Client: How does a binder grip a surface where hydrophobic strand residues lie between helices rich in charged side chains? That is the problem at this site on UPF0213 protein lmo0166.

The target sequence is: MAKASEHFFYVLKCSDNSYYGGYTTDVLRREAEHNAGIRCKYTKTRRPVKVIHFEKFETRSEATKAEAAFKKLSRKNKDAYLIQREEESE

The starting nanobody is: EVQLVESGGGLVQPGGSLTLSCAASGFTFRRSFMAWYRQAPGKKRELVAGINSGGETAYMDSVKGRFTISRDNAKNSVYLQMNSLRAEDTAVYYCAAFLASIDINEYWGQGTLVTVSS

Predicted starting complex, target first:
């Protein structure tokens, strides 16, 4: 392989203070797409959005698993997840 | 209170380099997501680079290979090394922080002006 693909789980904070979790190979390009209203109904009506978190994984499967798990969480548990990830970086 | 203080801006010729710095206080810096944004006159603010608490980075396409974001948790600081500067990089550069435990926002400093002109 000339260069391994990057695989990211990312979180946006939307203009209504909700969170959006997603998968991408390029976080900043995907944020720009969200703010342009491209390929996401949820964020289109909640612009502007800002990246507040991302995690890099070695495989797409790992990153999409993290995305799916985050999307299922209540707002309270999304907050707890982000706080836990912040604490684990110690 | 959260404070973010940017520095290192200035006037440079195309092809030149600058290092921007952002000193942070009032929150647990090592746990934060940190980012550099920029805003050119008449344009919307745009995300340039981000760095998570674990040191992983992401960049906008137009700066990949030219800019490097880094952090020094001992100094509560985040940096943006900008190489091969172009006129289109002219903007006010802003440091931003996010922590889930901080209820409301990213904070902005006053910004630091980068002008790339021959």
């Amino acid at each position: 392989m000339a260069k391994a693909s990057e695989h990211f789980f990312y979180v946006l904070k939307c203009s209504d203070n909700s969170y959006y979790g997603g998968y991408t190979t390029d976080v900043l390009r995907r944020e720009a797409e969200h703010n342009a209203g491209i390929r996401c109904k949820y964020t289109k009506t909640r612009r502007p959005v800002k990246v507040i978190h991302f995690e890099k994984f070695e495989t797409r499967s790992e990153a999409t698993k993290a995305e799916a798990a985050f999307k299922k969480l209540s707002r309270k548990n999304k907050d707890a997840y982000l706080i836990q990830r912040e604490e684990e970086s110690e | 209170e959260v404070q973010l203080v940017e520095s290192g801006g200035g006037l440079v010729q195309p092809g030149g380099s600058l290092t921007l710095s952002c000193a942070a206080s009032g929150f647990t810096f090592r746990r934060s997501f940190m980012a550099w944004y920029r805003q050119a006159p008449g344009k919307k603010r745009e995300l340039v680079a981000g760095i998570n608490s674990g040191g992983e980075t992401a960049y906008m396409d137009s700066v990949k290979g030219r800019f490097t974001i880094s952090r020094d948790n001992a100094k509560n600081s985040v940096y943006l090394q900008m190489n091969s500067l172009r006129a289109e990089d002219t903007a006010v550069y802003y440091c931003a922080a996010f922590l889930a435990s901080i209820d409301i926002n990213e904070y902005w400093g006053q910004g630091t002006l980068v002008t790339v002109s021959s």

Consultant: It has to cover nonpolar surface while leaving nearby charges with water or a partner. Every structure and binding effect discussed here is a computed prediction, not a measurement. Numbering runs sequentially along each chain, without an antibody scheme. Mutations are always in the binder, and each variant is compared with the parent, the best design so far.

Client: What does Arg31→Asn + Leu99→Val + Ser101→Gly + Ile104→Val do?

Consultant: It ranks better and becomes the parent. In CDR3, Ile104 has no lasting contact, whereas Val104 packs against target Tyr19 and Ile52 and makes backbone hydrogen bonds to Lys13 and Tyr19. Positions 99 and 101 stay peripheral, and binder Asp103 gains a salt bridge to target Arg75. In CDR1, Asn31 gives up a salt bridge to target Glu90 and lies against Glu86 and Glu87. A better seated CDR3 may explain the gain, though no single mutation can be credited.

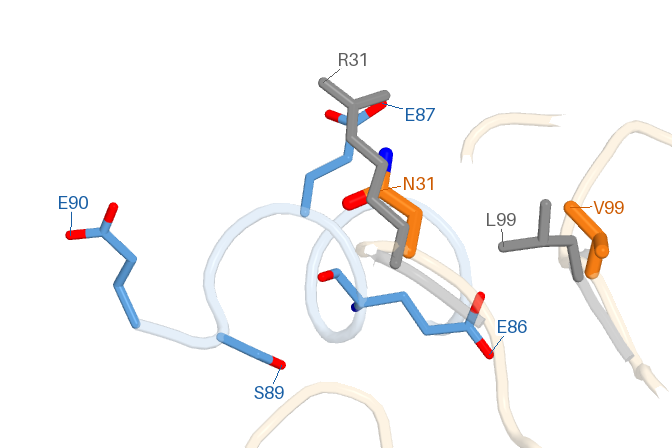
Arg31→Asn and Leu99→Val, with old side chains gray, new ones orange, and target Glu86, Glu87, Ser89 and Glu90 blue. These views use one predicted model apiece and draw its polar contacts as dashes; only those that persist from model to model count as bonds in the text.

Client: And Gly50→Phe + Glu106→Gln?

Consultant: Computed binding drops sharply. In the parent, CDR2 Gly50 grazes target Phe54, and CDR3 Glu106 pairs with target Lys50. The variant cannot be placed reliably, so crowding by the ring and loss of the charge pair are only possibilities.

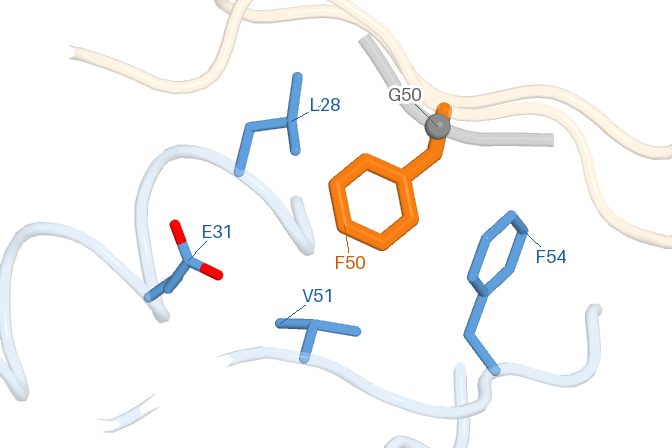
Gly50→Phe with target Leu28, Glu31, Val51 and Phe54.

Client: How about Ser53→Ala + Phe98→Tyr?

Consultant: That ranks far worse. Without its hydroxyl, CDR2 position 53 loses hydrogen bonds to target Ser89 and the Glu86 backbone. In CDR3, Tyr98 keeps target Ile52 and hydrogen-bonds to Tyr19, but leaves Lys50. The salt bridge to target Arg75 also goes.

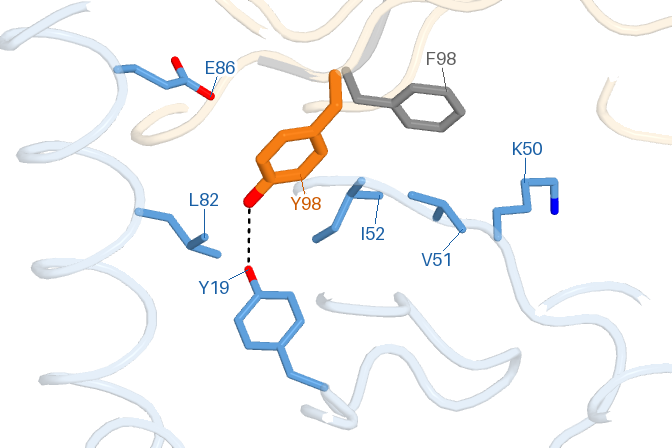
Phe98→Tyr with target Tyr19, Lys50 and Ile52.

Client: Phe33→Arg + Met34→Tyr + Val99→Leu + Asn105→Asp?

Consultant: The set is predicted to be very damaging. CDR1 Phe33 covers target Val51, Ile52 and Phe54. Arginine abandons Val51 and Phe54, hydrogen-bonding to the target strand and pairing with Glu86, while the other mutated positions make little or no contact. Those polar bonds may not repay the lost hydrophobic cover.

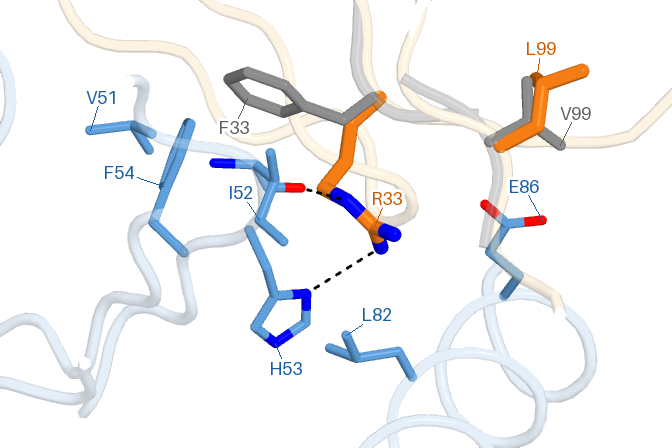
Phe33→Arg and Val99→Leu with target Val51, Ile52, His53, Phe54 and Glu86.

Client: What happens with Gly50→Tyr + Gly101→Tyr?

Consultant: It ranks far worse, with no trustworthy model of the complex. The parent's glycines only brush the target, position 50 at Phe54 and position 101 at Asp79 and Ile83. Rigid rings may not fit at one or both.

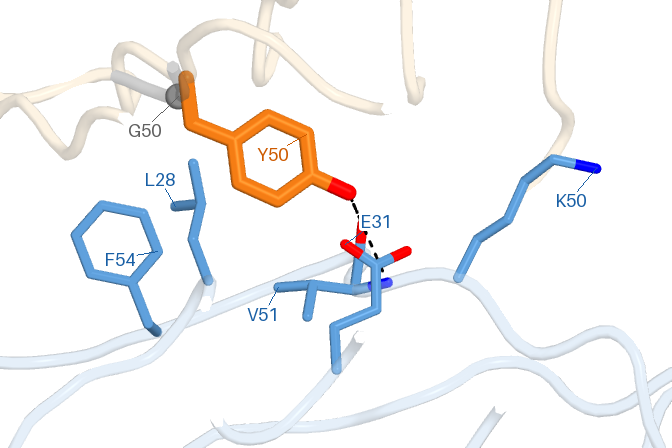
Gly50→Tyr with target Leu28, Glu31, Val51 and Phe54.

Client: And Ser32→Asn + Gly50→Arg?

Consultant: This is predicted to be very harmful. CDR1 Ser32 only skims target Glu86 in the parent, and the variant has no dependable structure. Burying a charge beside target Phe54 could be costly, but that is an inference.

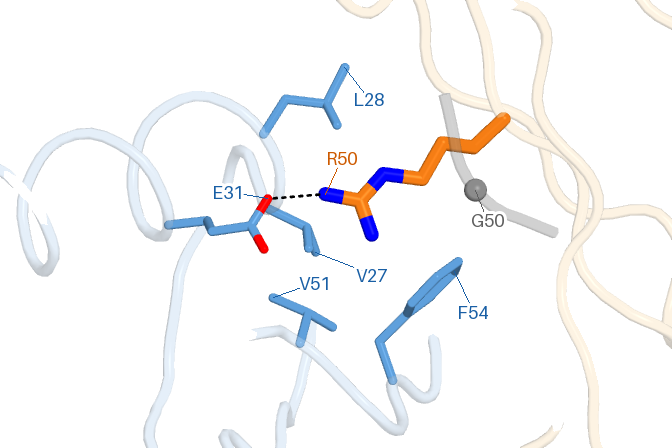
Gly50→Arg with target Val27, Leu28, Val51 and Phe54.

Client: What about Tyr59→Asp + Ile102→Leu?

Consultant: Computed binding goes down a long way. Neither CDR2 position 59 nor CDR3 position 102 has much contact before or after. However, binder Asp61 and Lys64 lose their salt bridges to target Arg29 and Asp26, so the added acid may disturb that charged cluster.

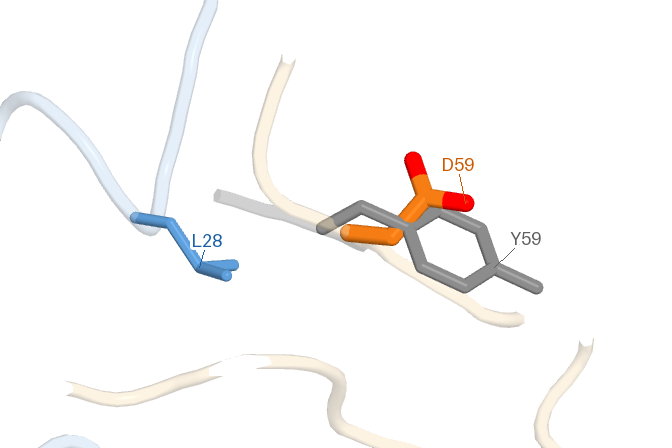
Tyr59→Asp with target Leu28.

Client: Phe98→Tyr + Gly101→Ser?

Consultant: The pair ranks far worse. Tyr98 again holds target Ile52 but loses Lys50, Ser101 makes no lasting contact, and binder Val104 loses its backbone bond to target Tyr19. Tyrosine at 98 looks suspect, though it does not appear alone.

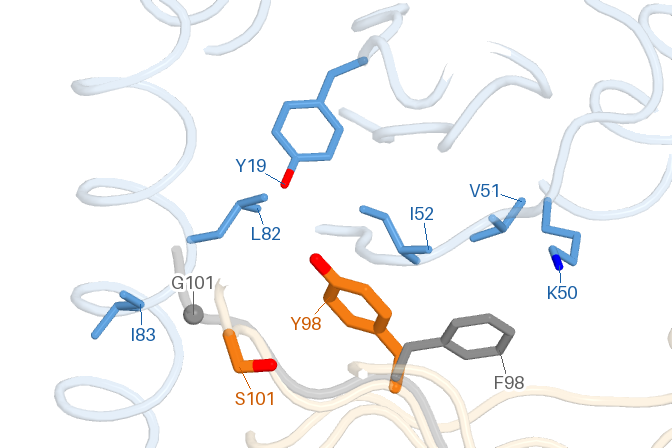
Phe98→Tyr and Gly101→Ser with target Tyr19, Lys50, Ile52 and Ile83.

Client: How does Ser32→Arg + Ala100→Tyr fare?

Consultant: It ranks worse. Arg32 gains a salt bridge to target Glu86. In CDR3, Tyr100 keeps alanine's packing against target Leu82 and Ile83 and reaches Ile52, but loses the backbone bond to Glu86. Binder Val104 loses target Ile52 and its bond to Tyr19, so new contacts may come at the expense of old ones.

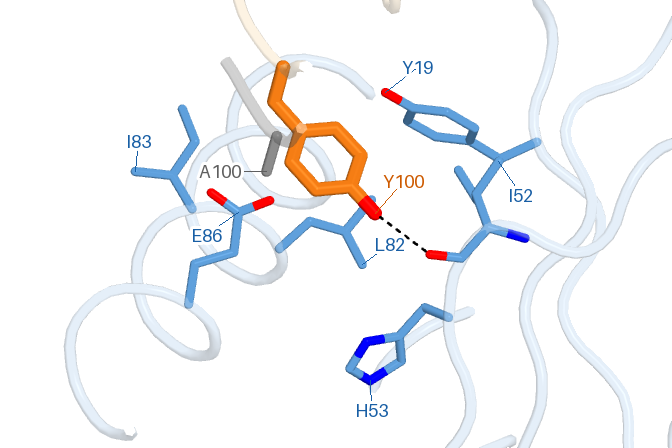
Ala100→Tyr with target Ile52, Leu82, Ile83 and Glu86.

Client: And Asn31→Arg + Asn105→Lys?

Consultant: Computed binding goes up, and both mutations are carried forward. Where asparagine only rests against target Glu86 and Glu87, the restored Arg31 forms a salt bridge with Glu87. CDR3 position 105 has no stable contact either way. A positive charge plausibly suits this acidic helix end, though Lys105 could contribute indirectly.

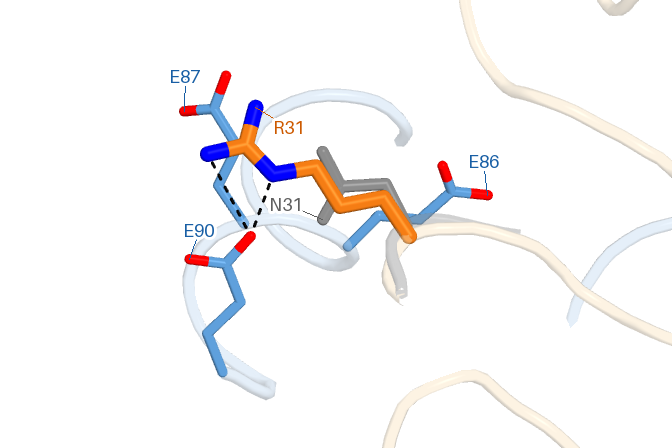
Asn31→Arg with target Glu86, Glu87 and Glu90.

Client: What of Ser32→Tyr + Gly50→Ala + Tyr59→Trp + Ile102→Arg?

Consultant: Together they are predicted to be very damaging. Tyr32 now presses against target Glu86, while the other three remain marginal. Binder Ala100 loses its hold on that glutamate, and binder Arg31 its salt bridge. The tyrosine may displace more useful partners.

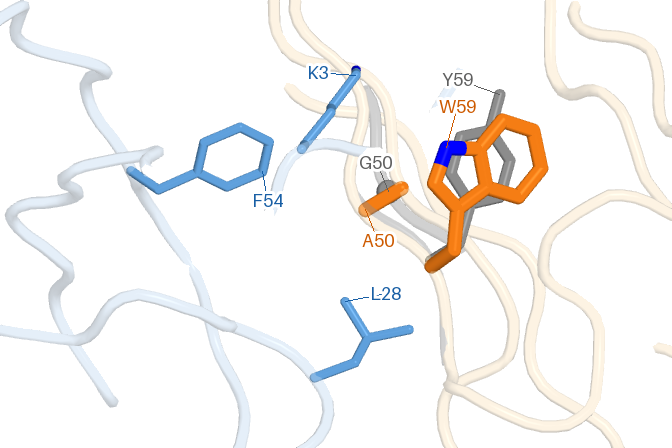
Tyr59→Trp and Gly50→Ala with target Lys3, Leu28 and Phe54.

Client: Arg31→Ile + Phe33→Arg + Gly54→Asn + Glu56→Val?

Consultant: That ranks far worse. Ile31 cannot pair with target Glu87, and Arg33 again exchanges target Val51 and Phe54 for polar contacts. In CDR2, Asn54 finds no steady partner, and Val56 meets target Phe54 but loses glutamate's hydrogen bond to the Lys56 backbone. Any of these losses could matter.

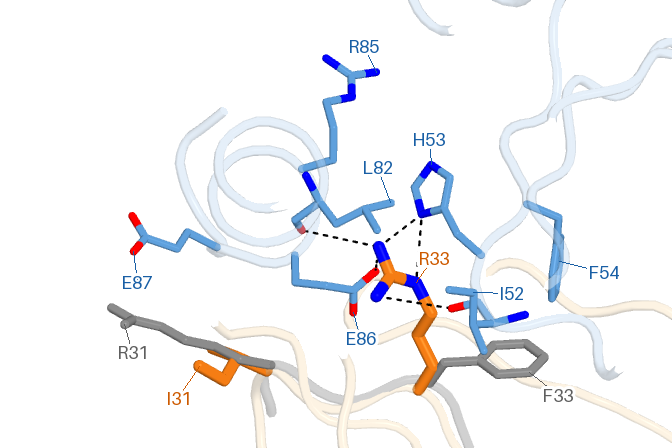
Phe33→Arg and Arg31→Ile with target Ile52, His53, Glu86 and Glu87.

Client: How about Phe33→Tyr + Glu56→Trp + Thr57→Tyr + Tyr59→Trp?

Consultant: Computed binding falls steeply. Tyr33 keeps phenylalanine's contacts, but Trp56 loses the bond to the target Lys56 backbone, and CDR2 positions 57 and 59 gain nothing. Binder Leu47 and Ala58 come off target Val51 and Phe54, and binder Arg31 loses its salt bridge, suggesting that the added bulk unseats the interface.

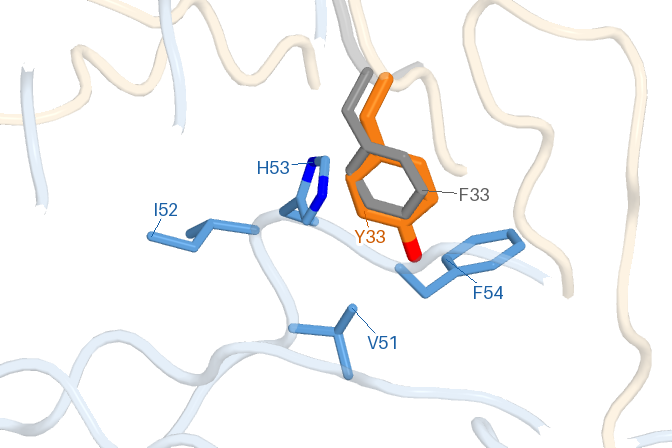
Phe33→Tyr with target Val51, Ile52, His53 and Phe54.

Client: And Ser53→Asp + Phe98→His?

Consultant: It is predicted to be very harmful. Asp53 trades a hydrogen bond to target Ser89 for a salt bridge to Arg85. His98 retains target Ile52, but both it and binder Trp108 lose target Lys50. A smaller, more polar ring may cover the lysine's hydrocarbon stem poorly.

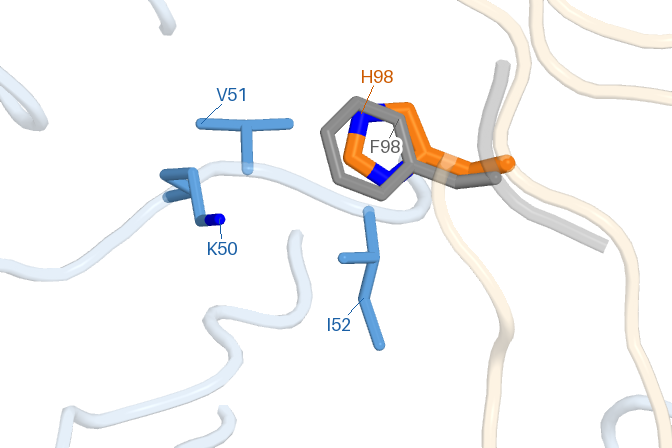
Phe98→His with target Lys50, Val51 and Ile52.

Client: What about Phe33→Leu + Gly54→Arg?

Consultant: This is predicted to be advantageous and becomes the parent. Leu33 covers target Val51, Ile52 and Phe54 as phenylalanine does, so those contacts need no aromatic ring. Arg54 packs against target Ser89, which glycine hardly reaches, despite lying near the positive Arg85. Binder Val104 also adds packing against target Lys13. The two mutations' shares cannot be separated.

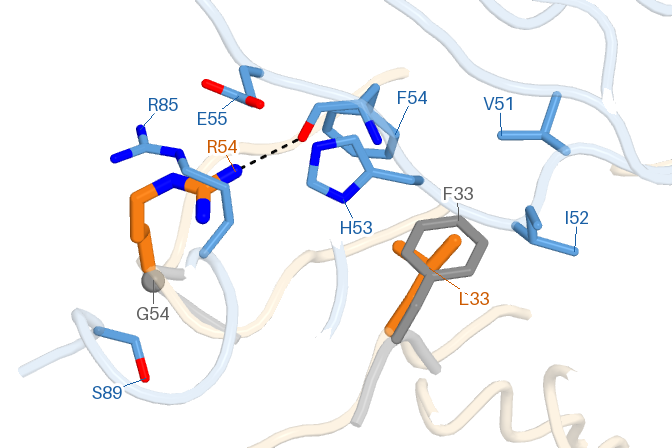
Phe33→Leu and Gly54→Arg with target Val51, Ile52, Phe54, Arg85 and Ser89.

Client: Arg31→Ile + Leu33→Tyr + Phe98→Ile + Val104→Pro?

Consultant: The variant ranks far worse. Tyr33 preserves the strand contacts, but Ile31 loses the salt bridge to target Glu87, and Ile98 misses target Lys50. Pro104, which lacks a backbone NH, gives up valine's packing and its bond to target Tyr19, bonding to Lys13 instead.

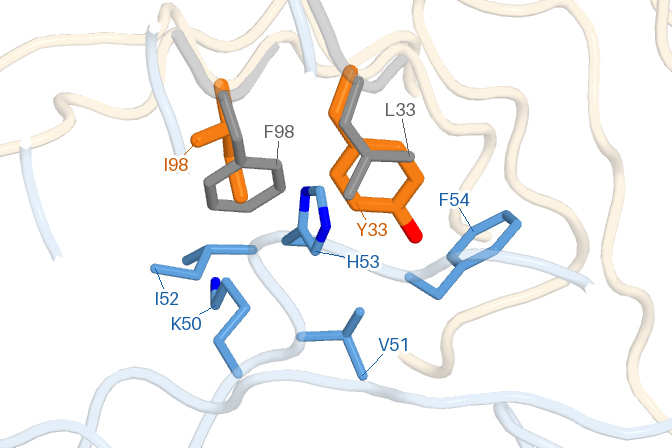
Leu33→Tyr and Phe98→Ile with target Lys50, Val51, Ile52 and Phe54.

Client: How does Thr57→Val + Ile102→Val fare?

Consultant: It is predicted to be harmless but no improvement, so the parent stays. Before and after, position 57 merely grazes target Phe8 and Phe54, and position 102 target Arg75, Asp79 and Ile83. Such modest changes at the rim probably matter little.

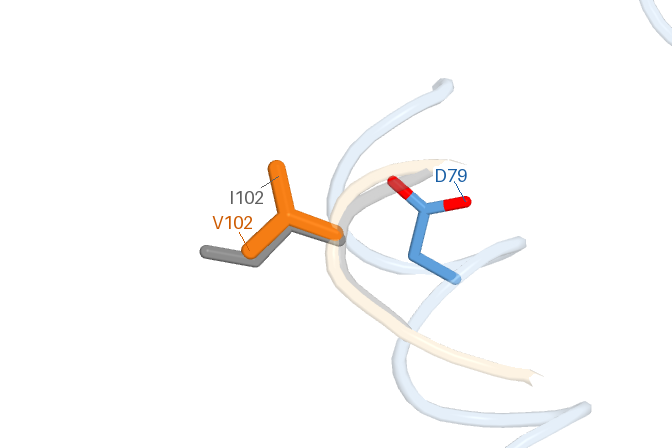
Ile102→Val with target Asp79.

Client: And Gly50→Met + Tyr59→His + Ala100→Tyr + Ile102→Lys?

Consultant: These are predicted to be tolerated, ranking about level, and are not kept. Met50 packs against target Leu28, Val51 and Phe54, so a flexible nonpolar chain can fit there. Tyr100 reaches target Ile52 but loses the backbone bond to Glu86, while His59 and Lys102 stay peripheral. Binder Leu33 and Leu47 lose target Val51, so gains and losses may cancel.

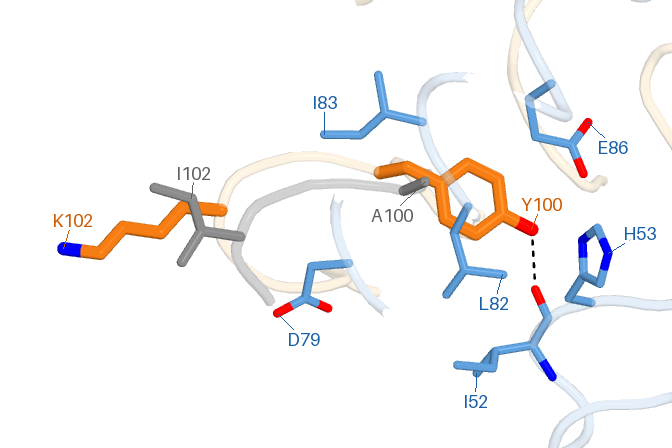
Ala100→Tyr and Ile102→Lys with target Ile52, Asp79, Leu82, Ile83 and Glu86.

Client: What does Arg31→Ile + Arg54→Asn + Phe98→Ala + Val99→Leu do?

Consultant: Computed binding goes down sharply. Ile31 forfeits the salt bridge to target Glu87, and Ala98 no longer reaches target Lys50. Asn54 still meets target Ser89, and Leu99 has no steady contact. Binder Ala100 also releases target Glu86, so the cost may be spread across both CDR1 and CDR3.

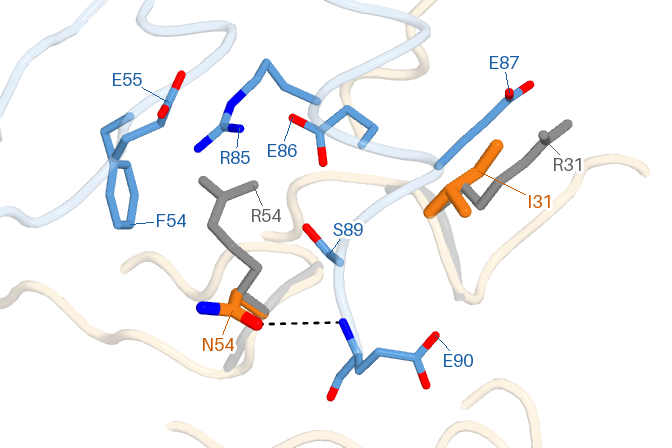
Arg31→Ile and Arg54→Asn with target Arg85, Glu86, Glu87 and Ser89.

Client: Which design comes out best overall?

Consultant: The one carrying Phe33→Leu + Gly54→Arg + Leu99→Val + Ser101→Gly + Ile104→Val + Asn105→Lys, with position 31 back at arginine. It ranks far better than the start, and its interface is predicted with confidence.

Its sequence is: EVQLVESGGGLVQPGGSLTLSCAASGFTFRRSLMAWYRQAPGKKRELVAGINSRGETAYMDSVKGRFTISRDNAKNSVYLQMNSLRAEDTAVYYCAAFVAGIDVKEYWGQGTLVTVSS

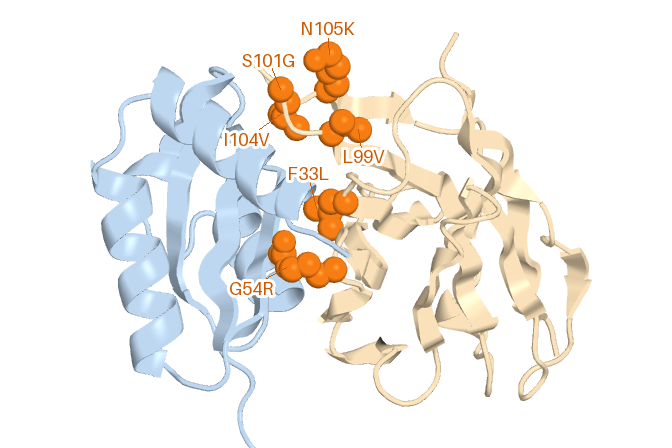
The whole final complex, with the target pale blue, the binder pale orange, and side chains that differ from the start as orange spheres.

Client: So what does this target want from a binder?

Consultant: The predictions favor hydrophobic cover over the target strand from Lys50 to Phe54, supplied by binder Leu47, Phe98, and leucine or phenylalanine at 33. They favor valine at 104, with its backbone bonded to target Tyr19, and a small Ala100 against the target helix at Leu82, Ile83 and Glu86.

Around that core, they favor matched polar groups. Binder Asn52 and Glu56 bond to the target backbone, while binder Arg31, Lys64, Asp103 and Glu106 pair with target Glu87, Asp26, Arg75 and Lys50, respectively.

In the binder, they argue against arginine at 33, aromatic rings or arginine at 50, isoleucine at 31, replacing Phe98, and loading CDR2 with large rings. Because the mutations come in groups, each warning is an inference. More broadly, the predictions favor new contacts that leave the existing packing and backbone bonds intact.